# Redesigning a nanobody against a DUF3783 protein

The target was a DUF3783 domain-containing protein from Eubacteriales.

Target sequence: MELVLYYHPLPLADPSRLRSILAAHGAELRVVSHPQLCRPLGELAGLSGLSVPPSAREYPRPAEPVMVFCGFSRERLDTVLDAFKACGAPAALKAVLTATNQSWSLSRLADELQAERAEIARSLQGGK

Starting nanobody, numbered sequentially along the chain: EVQLVESGGGLVQPGGSLRLSCAASGFTFSNREMSWVRQAPGKGLEWVATINDNGGSTDYVDSVKGRFTISRDNAKKSLYLQMNSLRAEDTAVYYCARNTGLRRGGLYRGQGTLVTVSS

This is the structural model for those sequences.
Amino acid sequence: MELVLYYHPLPLADPSRLRSILAAHGAELRVVSHPQLCRPLGELAGLSGLSVPPSAREYPRPAEPVMVFCGFSRERLDTVLDAFKACGAPAALKAVLTATNQSWSLSRLADELQAERAEIARSLQGGK
Amino acid sequence: EVQLVESGGGLVQPGGSLRLSCAASGFTFSNREMSWVRQAPGKGLEWVATINDNGGSTDYVDSVKGRFTISRDNAKKSLYLQMNSLRAEDTAVYYCARNTGLRRGGLYRGQGTLVTVSS
Repeated sequence: MELVLYYHPLPLADPSRLRSILAAHGAELRVVSHPQLCRPLGELAGLSGLSVPPSAREYPRPAEPVMVFCGFSRERLDTVLDAFKACGAPAALKAVLTATNQSWSLSRLADELQAERAEIARSLQGGK
Repeated sequence: EVQLVESGGGLVQPGGSLRLSCAASGFTFSNREMSWVRQAPGKGLEWVATINDNGGSTDYVDSVKGRFTISRDNAKKSLYLQMNSLRAEDTAVYYCARNTGLRRGGLYRGQGTLVTVSS
């Protein structure tokens, strides 16, 4: 079952365009609300028996949209990503659901993806 | 700042074994999923294997399943690939890589280590 978890920091943001693109490719969009930001990503995707471990770190609410791709093969992921590009889908932080991040909160995932983007940008600017 | 240094490659006969090592520095190794990727002569990069942050979950490309084992030692900031039953088609430069949110092995920076399997 191919599913995209979608969070947008603005509560009035309309997900209907993304849902339509995904539905045309046989995939579901599932909106993640602010109260769900502390739940394990795998639980939001329909897995059971997960919990977010206690942490001394606080992760801020994501300030930009986040997409988590669940249950996609590599080929299906590339197909959907190409469709987003062709249709001008809005920018978002993007990840696949993995055995590592399924117990993370979405706030933790967003923080990790922002750090990754910054690291990639430094690498390109620094020439290595 | 980030460095990934591969070693352990060499010339080996078909059916032989090699153990590759990767020394990591400049980032928190224990928080990252890691992969091995390889590039055969004249070919594109191919993902080979992935290991999660604590070593509890691994995955392999079908062509190496049962022959290769990925492992890590977070205390030594090291990644390993045990390659058994080597075949000529395993000939490639092997790179240690970090995963990105969308791609296994999306960030590689080292020189790689050459494995040549030839009779």

Every structure here was modelled, and every verdict on binding is a prediction drawn from those models rather than a measurement.

## 1. Gly101→Phe, Leu107→Gly and Tyr108→Phe

The predicted effect of three CDR3 mutations, Gly101→Phe, Leu107→Gly and Tyr108→Phe, was favorable for binding. Phe101 kept glycine's backbone hydrogen bonds to target Val96 and Glu116, while its ring packed against target Ala95, Trp104, Glu112, Leu113 and Glu116. Gly107 gave up leucine's contact with target Ile120, but Phe108 settled against target Glu119, Ile120 and Ser123, where tyrosine had made no lasting contact.

Elsewhere in the binder, Arg32 gained a salt bridge to target Glu116, Leu102 reached target Leu77, and Arg109 lost its hydrogen bond to target Ser123. Added aromatic packing plausibly helped, although no single mutation could be credited. This mutant became the parent sequence, the basis for further changes.

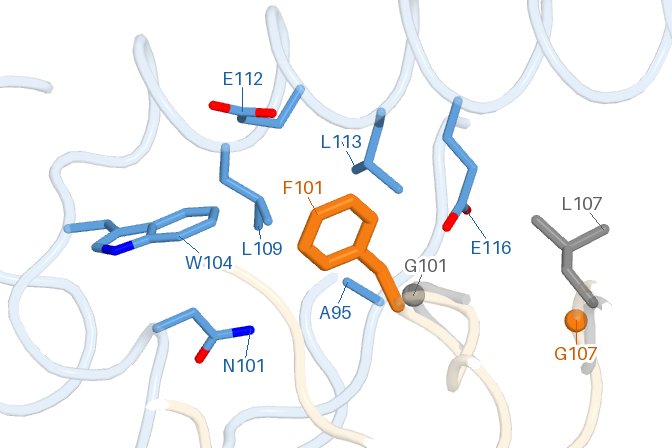
Gly101→Phe and Leu107→Gly, with old side chains in gray, new ones in orange, and target residues including Trp104, Leu113 and Glu116 in blue. In every panel, a dashed line is a polar contact in that particular model; some don't hold up in repeat predictions, and the text doesn't count them.

## 2. Asn52→His

Asn52→His, in CDR2, was predicted to disfavor complex formation. Asparagine had only grazed target Ala99 and Thr100, whereas histidine packed against Ala99. The closer contact brought no benefit, perhaps because a bulky ring was hard to accommodate beside this target loop. The parent sequence was retained.

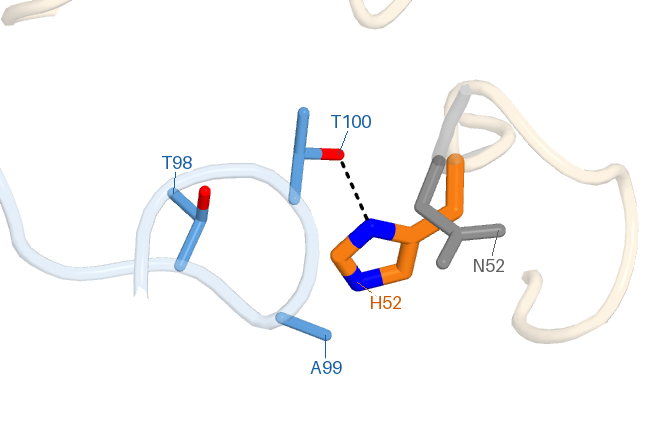
Asn52→His beside target Thr98, Ala99 and Thr100.

## 3. Phe101→Tyr

Judged by the model, Phe101→Tyr was a non-event for binding. Tyrosine preserved the packing and backbone hydrogen bonds of this CDR3 position and added a hydrogen bond to target Glu112. That bond may only have repaid the cost of taking the hydroxyl out of water. Phenylalanine stayed.

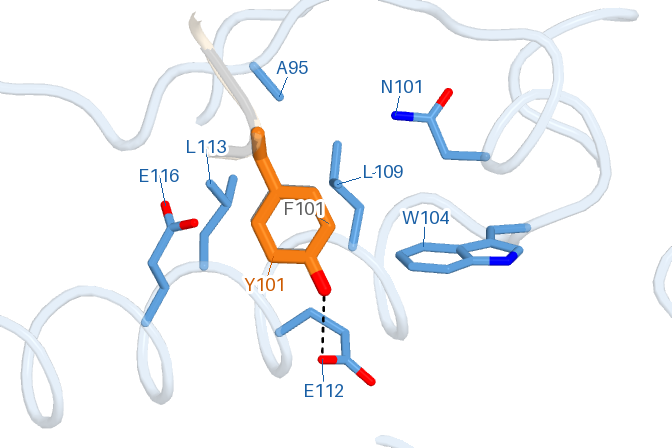
Phe101→Tyr among target Ala95, Trp104, Glu112, Leu113 and Glu116.

## 4. Thr100→Ser

With Thr100→Ser in the binder's CDR3, the modelled complex seemed about as tightly bound as before. Threonine had rested against target Glu116, which serine, lacking the methyl group, scarcely reached. This small contact apparently contributed little, and the mutation was not kept.

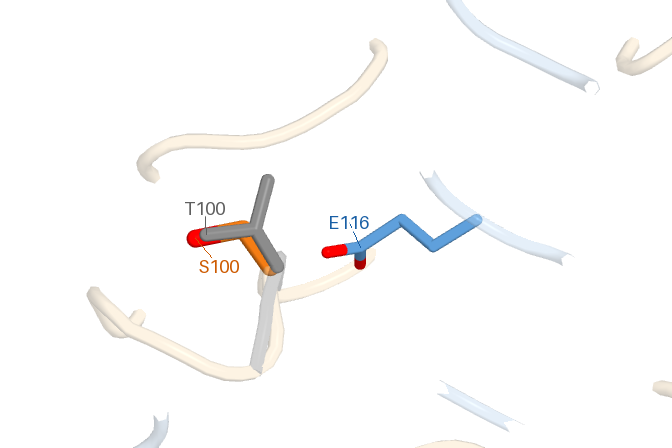
Binder Thr100→Ser next to target Glu116.

## 5. Gly26→Ala

With Gly26→Ala included in CDR1, the binder was expected to track the parent sequence closely. Glycine had brushed target Glu119, and alanine made no persistent contact, suggesting a position at the margin of the interface. The parent sequence was unchanged.

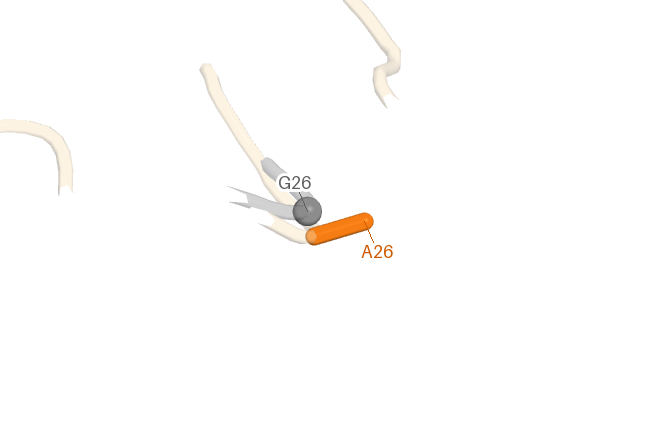
Gly26→Ala, with no target residue near enough to be drawn.

## 6. Asn52→Ser

With Asn52→Ser, the prediction was that the binder might well hold the target more avidly. Asparagine's glancing contacts with target Ala99 and Thr100 shrank to a light touch on Thr100, so no new interaction explained the gain. Together with the histidine result, it suggested that this CDR2 position suited a small side chain. Ser52 entered the parent sequence.

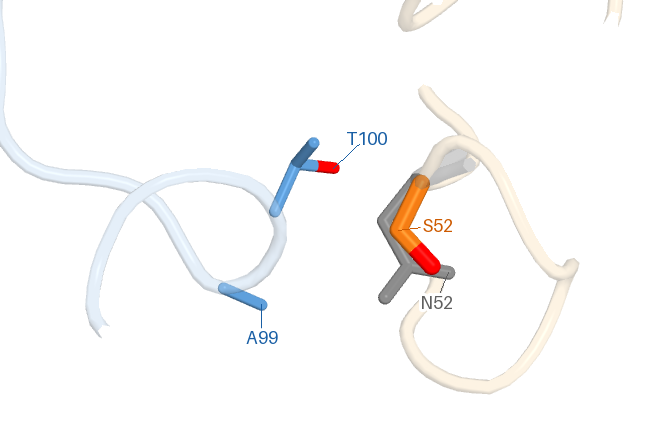
Asn52→Ser beside target Ala99 and Thr100.

## 7. Leu102→Ile

The computed effect of Leu102→Ile, in CDR3, was neutral for binding. Both isomers packed against target Leu77, Lys94 and Ala95, and isoleucine also reached target Phe69. This largely nonpolar patch seemed to accept either shape, and leucine was retained.

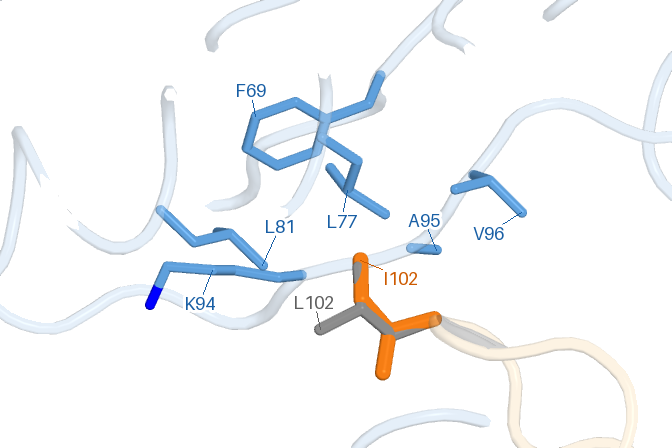
Leu102→Ile among target Phe69, Leu77, Leu81, Lys94, Ala95 and Val96.

## 8. Arg98→Ala

Arg98→Ala, in CDR3, was predicted to disfavor complex formation strongly. Arginine had formed a salt bridge with target Glu119, whereas alanine found no stable partner. The disturbance spread to CDR1, where Arg32 lost its salt bridge to target Glu116, and Glu33 lost both its packing against target Thr98 and its hydrogen bond to the backbone of target Thr100.

A new contact between binder Leu102 and target Phe69 did not compensate. Arg98 probably helped position the binder as well as pairing with an acidic helix, and it remained in the parent sequence.

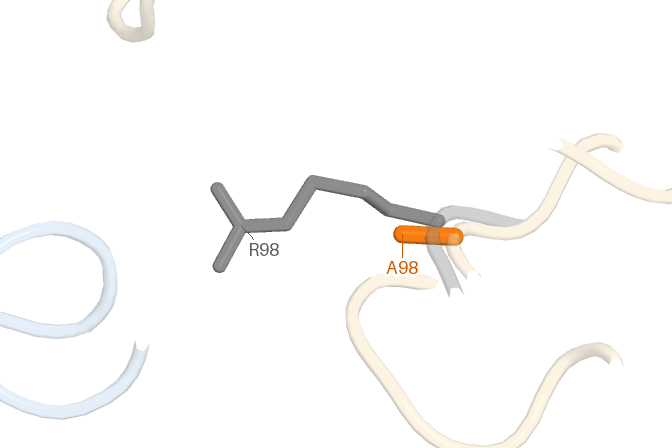
Arg98→Ala, with the old binder laid onto the new pose and no target residue close enough to be drawn.

## 9. Ser52→Asn, Gly107→Arg and Phe108→Tyr

As modelled, Ser52→Asn, Gly107→Arg and Phe108→Tyr together were a large loss for binding. In CDR2, Asn52 again grazed target Ala99 as well as Thr100. In CDR3, Arg107 packed against target Ile120 and Leu124 and hydrogen-bonded to target Ser123, contacts that glycine had lacked. Tyr108, however, only skimmed the helix where phenylalanine had packed against target Glu119 and Ser123.

Binder Arg103 also ceased to lie near the like-charged target Arg74, which would ordinarily help. Mutant 6 suggested that restoring asparagine caused part of the loss, but the roles of the other two mutations could not be separated. None was carried forward.

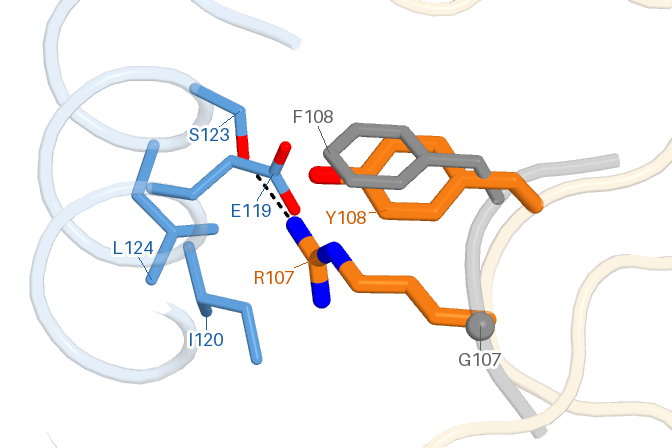
Phe108→Tyr and Gly107→Arg beside target Glu119, Ile120, Ser123 and Leu124.

## 10. Phe101→Tyr in the Ser52 background

With Phe101→Tyr, now alongside Ser52, the computed complex again seemed about as tightly bound as that of the parent sequence. The ring kept its packing, the backbone bonds persisted, and the extra hydrogen bond to target Glu112 reappeared. The two aromatic residues thus looked interchangeable in both backgrounds, and Phe101 stayed.

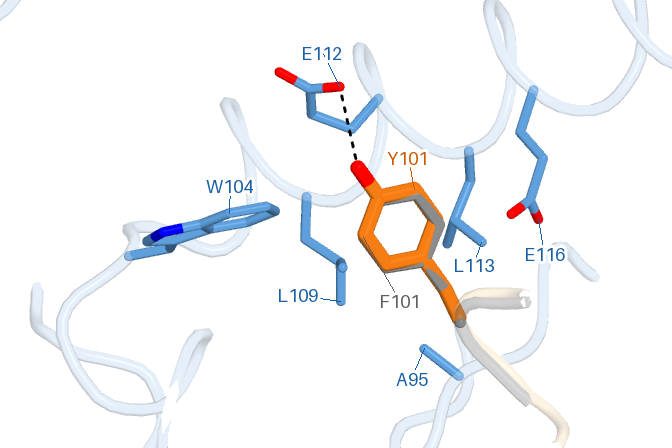
Phe101→Tyr with target Trp104, Leu109, Glu112, Leu113 and Glu116.

## 11. Asp53→Gly

As long as it carried Asp53→Gly, the binder was expected to outbind the parent sequence. This CDR2 residue lost its packing against target Thr100 but kept its backbone hydrogen bond to it. The gains appeared elsewhere: binder Asn31 formed hydrogen bonds to target Arg108 and Glu112, and binder Phe108 packed against target Ile120.

Removing a charged side chain, or making the backbone more flexible, may have let the binder settle more comfortably. This mutant became the parent sequence.

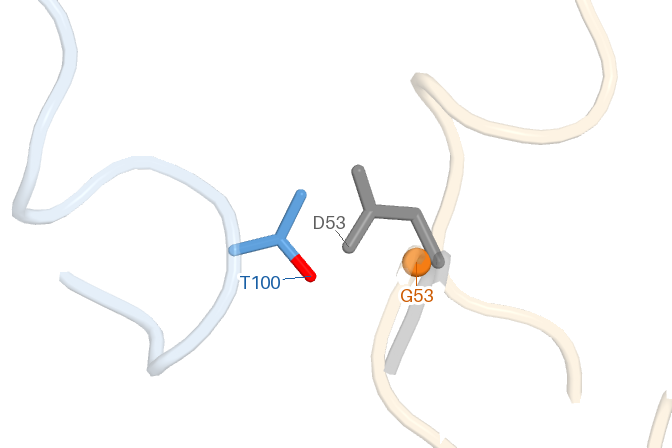
Asp53→Gly next to target Thr100.

## 12. Glu33→Phe, Phe101→Leu and Leu102→Trp

With Glu33→Phe, Phe101→Leu and Leu102→Trp, the model suggested that the binder might well bind far less avidly. In CDR1, Glu33 had packed against and hydrogen-bonded to target Thr98 and Thr100, and phenylalanine kept none of this. In CDR3, Leu101 preserved the backbone bonds and most of the packing but lost target Ala95. Trp102 added target Phe69, Leu77 and Val96 to leucine's contacts.

Binder Asn31 also lost its hydrogen bonds, and binder Arg32 its salt bridge. Broader hydrophobic contact apparently could not replace the polar network of CDR1, though no one mutation could be blamed. The mutant was set aside.

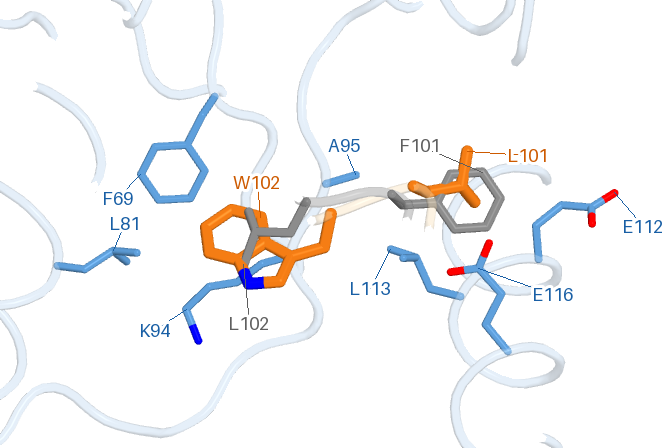
Phe101→Leu and Leu102→Trp among target Phe69, Leu81, Ala95, Leu113 and Glu116.

## 13. Ser57→Thr, Phe101→Val and Phe108→Pro

The predicted effect of Ser57→Thr, Phe101→Val and Phe108→Pro was highly unfavorable for binding. In the parent sequence, Ser57 of CDR2 had lightly touched target Ala99, while the two CDR3 rings had packed around target Trp104 and Ile120, respectively.

The mutant could not be placed reliably on the target, so its contacts were unknown. Loss of both rings was a plausible but unproven cause, and the parent sequence stood.

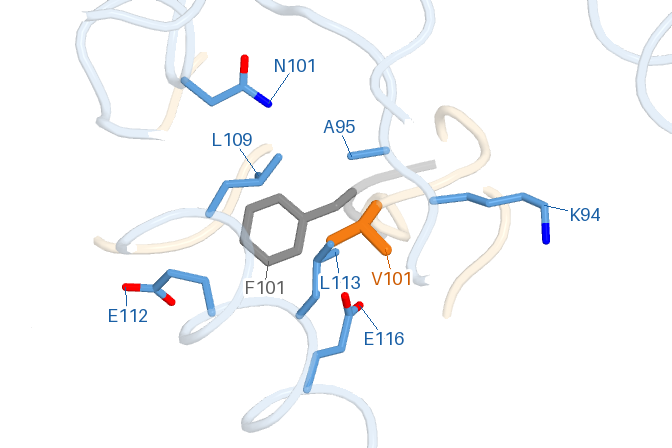
Phe101→Val with target Lys94, Ala95, Leu109, Leu113 and Glu116.

## 14. Asn31→Met

Asn31→Met, in CDR1, likely disfavored complex formation, according to the prediction. Methionine still lay against target Trp104 but lost the hydrogen bonds to target Arg108 and Glu112. An amide can both donate and accept hydrogen bonds, which probably suited these oppositely charged neighbors better than a thioether did. Asn31 was retained.

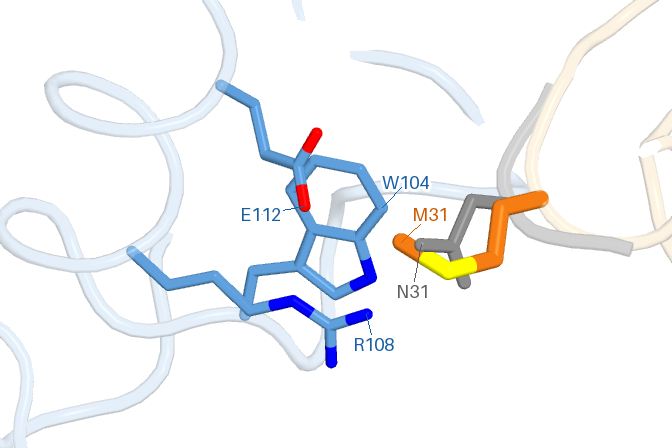
Asn31→Met beside target Trp104, Arg108 and Glu112.

## 15. Glu33→Arg

On the computed evidence, Glu33→Arg was a large loss for binding. Glutamate had tied CDR1 to target Thr98 and Thr100. With arginine the binder adopted a different pose, in which the new side chain formed salt bridges with target Glu112 and Glu119 and packed against target Ala115, Glu116 and Glu119. These new charge pairs apparently did not make up for abandoning the original arrangement, and the mutation was rejected.

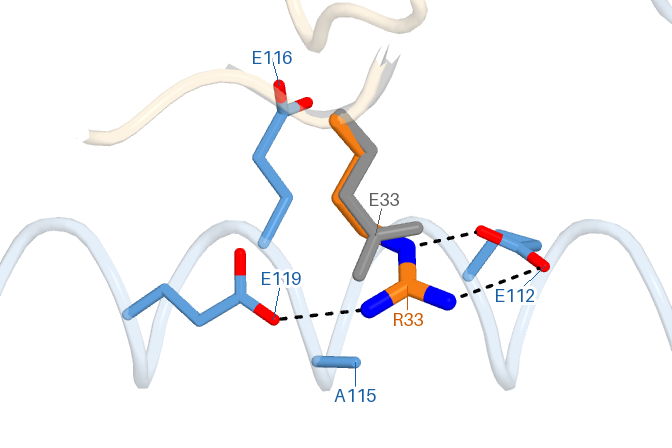
Glu33→Arg with target Glu112, Ala115, Glu116 and Glu119, the old binder laid onto the new pose.

## What the predictions favor

The best design was mutant 11, which combined Asn52→Ser, Asp53→Gly, Gly101→Phe, Leu107→Gly and Tyr108→Phe. It was predicted to bind far better than the starting nanobody, and its interface was modelled with confidence.

Final sequence: EVQLVESGGGLVQPGGSLRLSCAASGFTFSNREMSWVRQAPGKGLEWVATISGNGGSTDYVDSVKGRFTISRDNAKKSLYLQMNSLRAEDTAVYYCARNTFLRRGGGFRGQGTLVTVSS

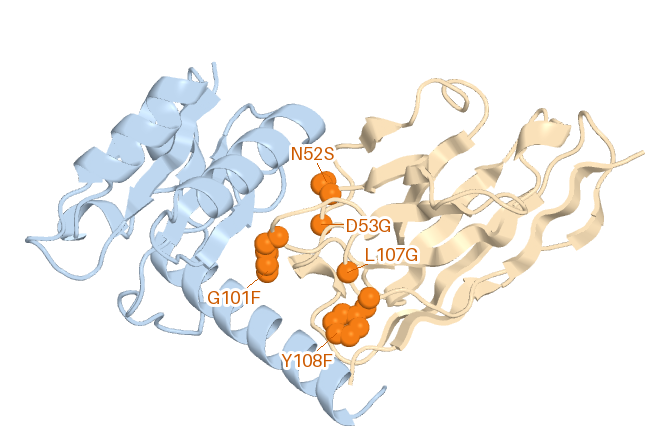
The whole final complex, with the target in pale blue, the binder in pale orange and side chains that differ from the start as orange spheres.

In CDR3, the predictions favor hydrophobic packing flanked by positive charges. Binder position 101 suits phenylalanine or tyrosine against target Trp104 and Leu113, with its backbone bonded to target Val96. Position 102 accepts leucine or isoleucine. Phe108 covers target Ile120, although it was never tested alone. Arg98 is best kept for its salt bridge to target Glu119, and the final model also pairs binder Arg103 with target Asp78.

In CDR1, they favor specific polar partners: Asn31 for target Arg108 and Glu112, Arg32 for target Glu116, and Glu33 for target Thr98 and Thr100. In CDR2, they favor small residues, serine at 52 and glycine at 53. They argue against adding bulk at binder position 52, trading Asn31 for a nonpolar residue, reversing the charge of Glu33 or truncating Arg98.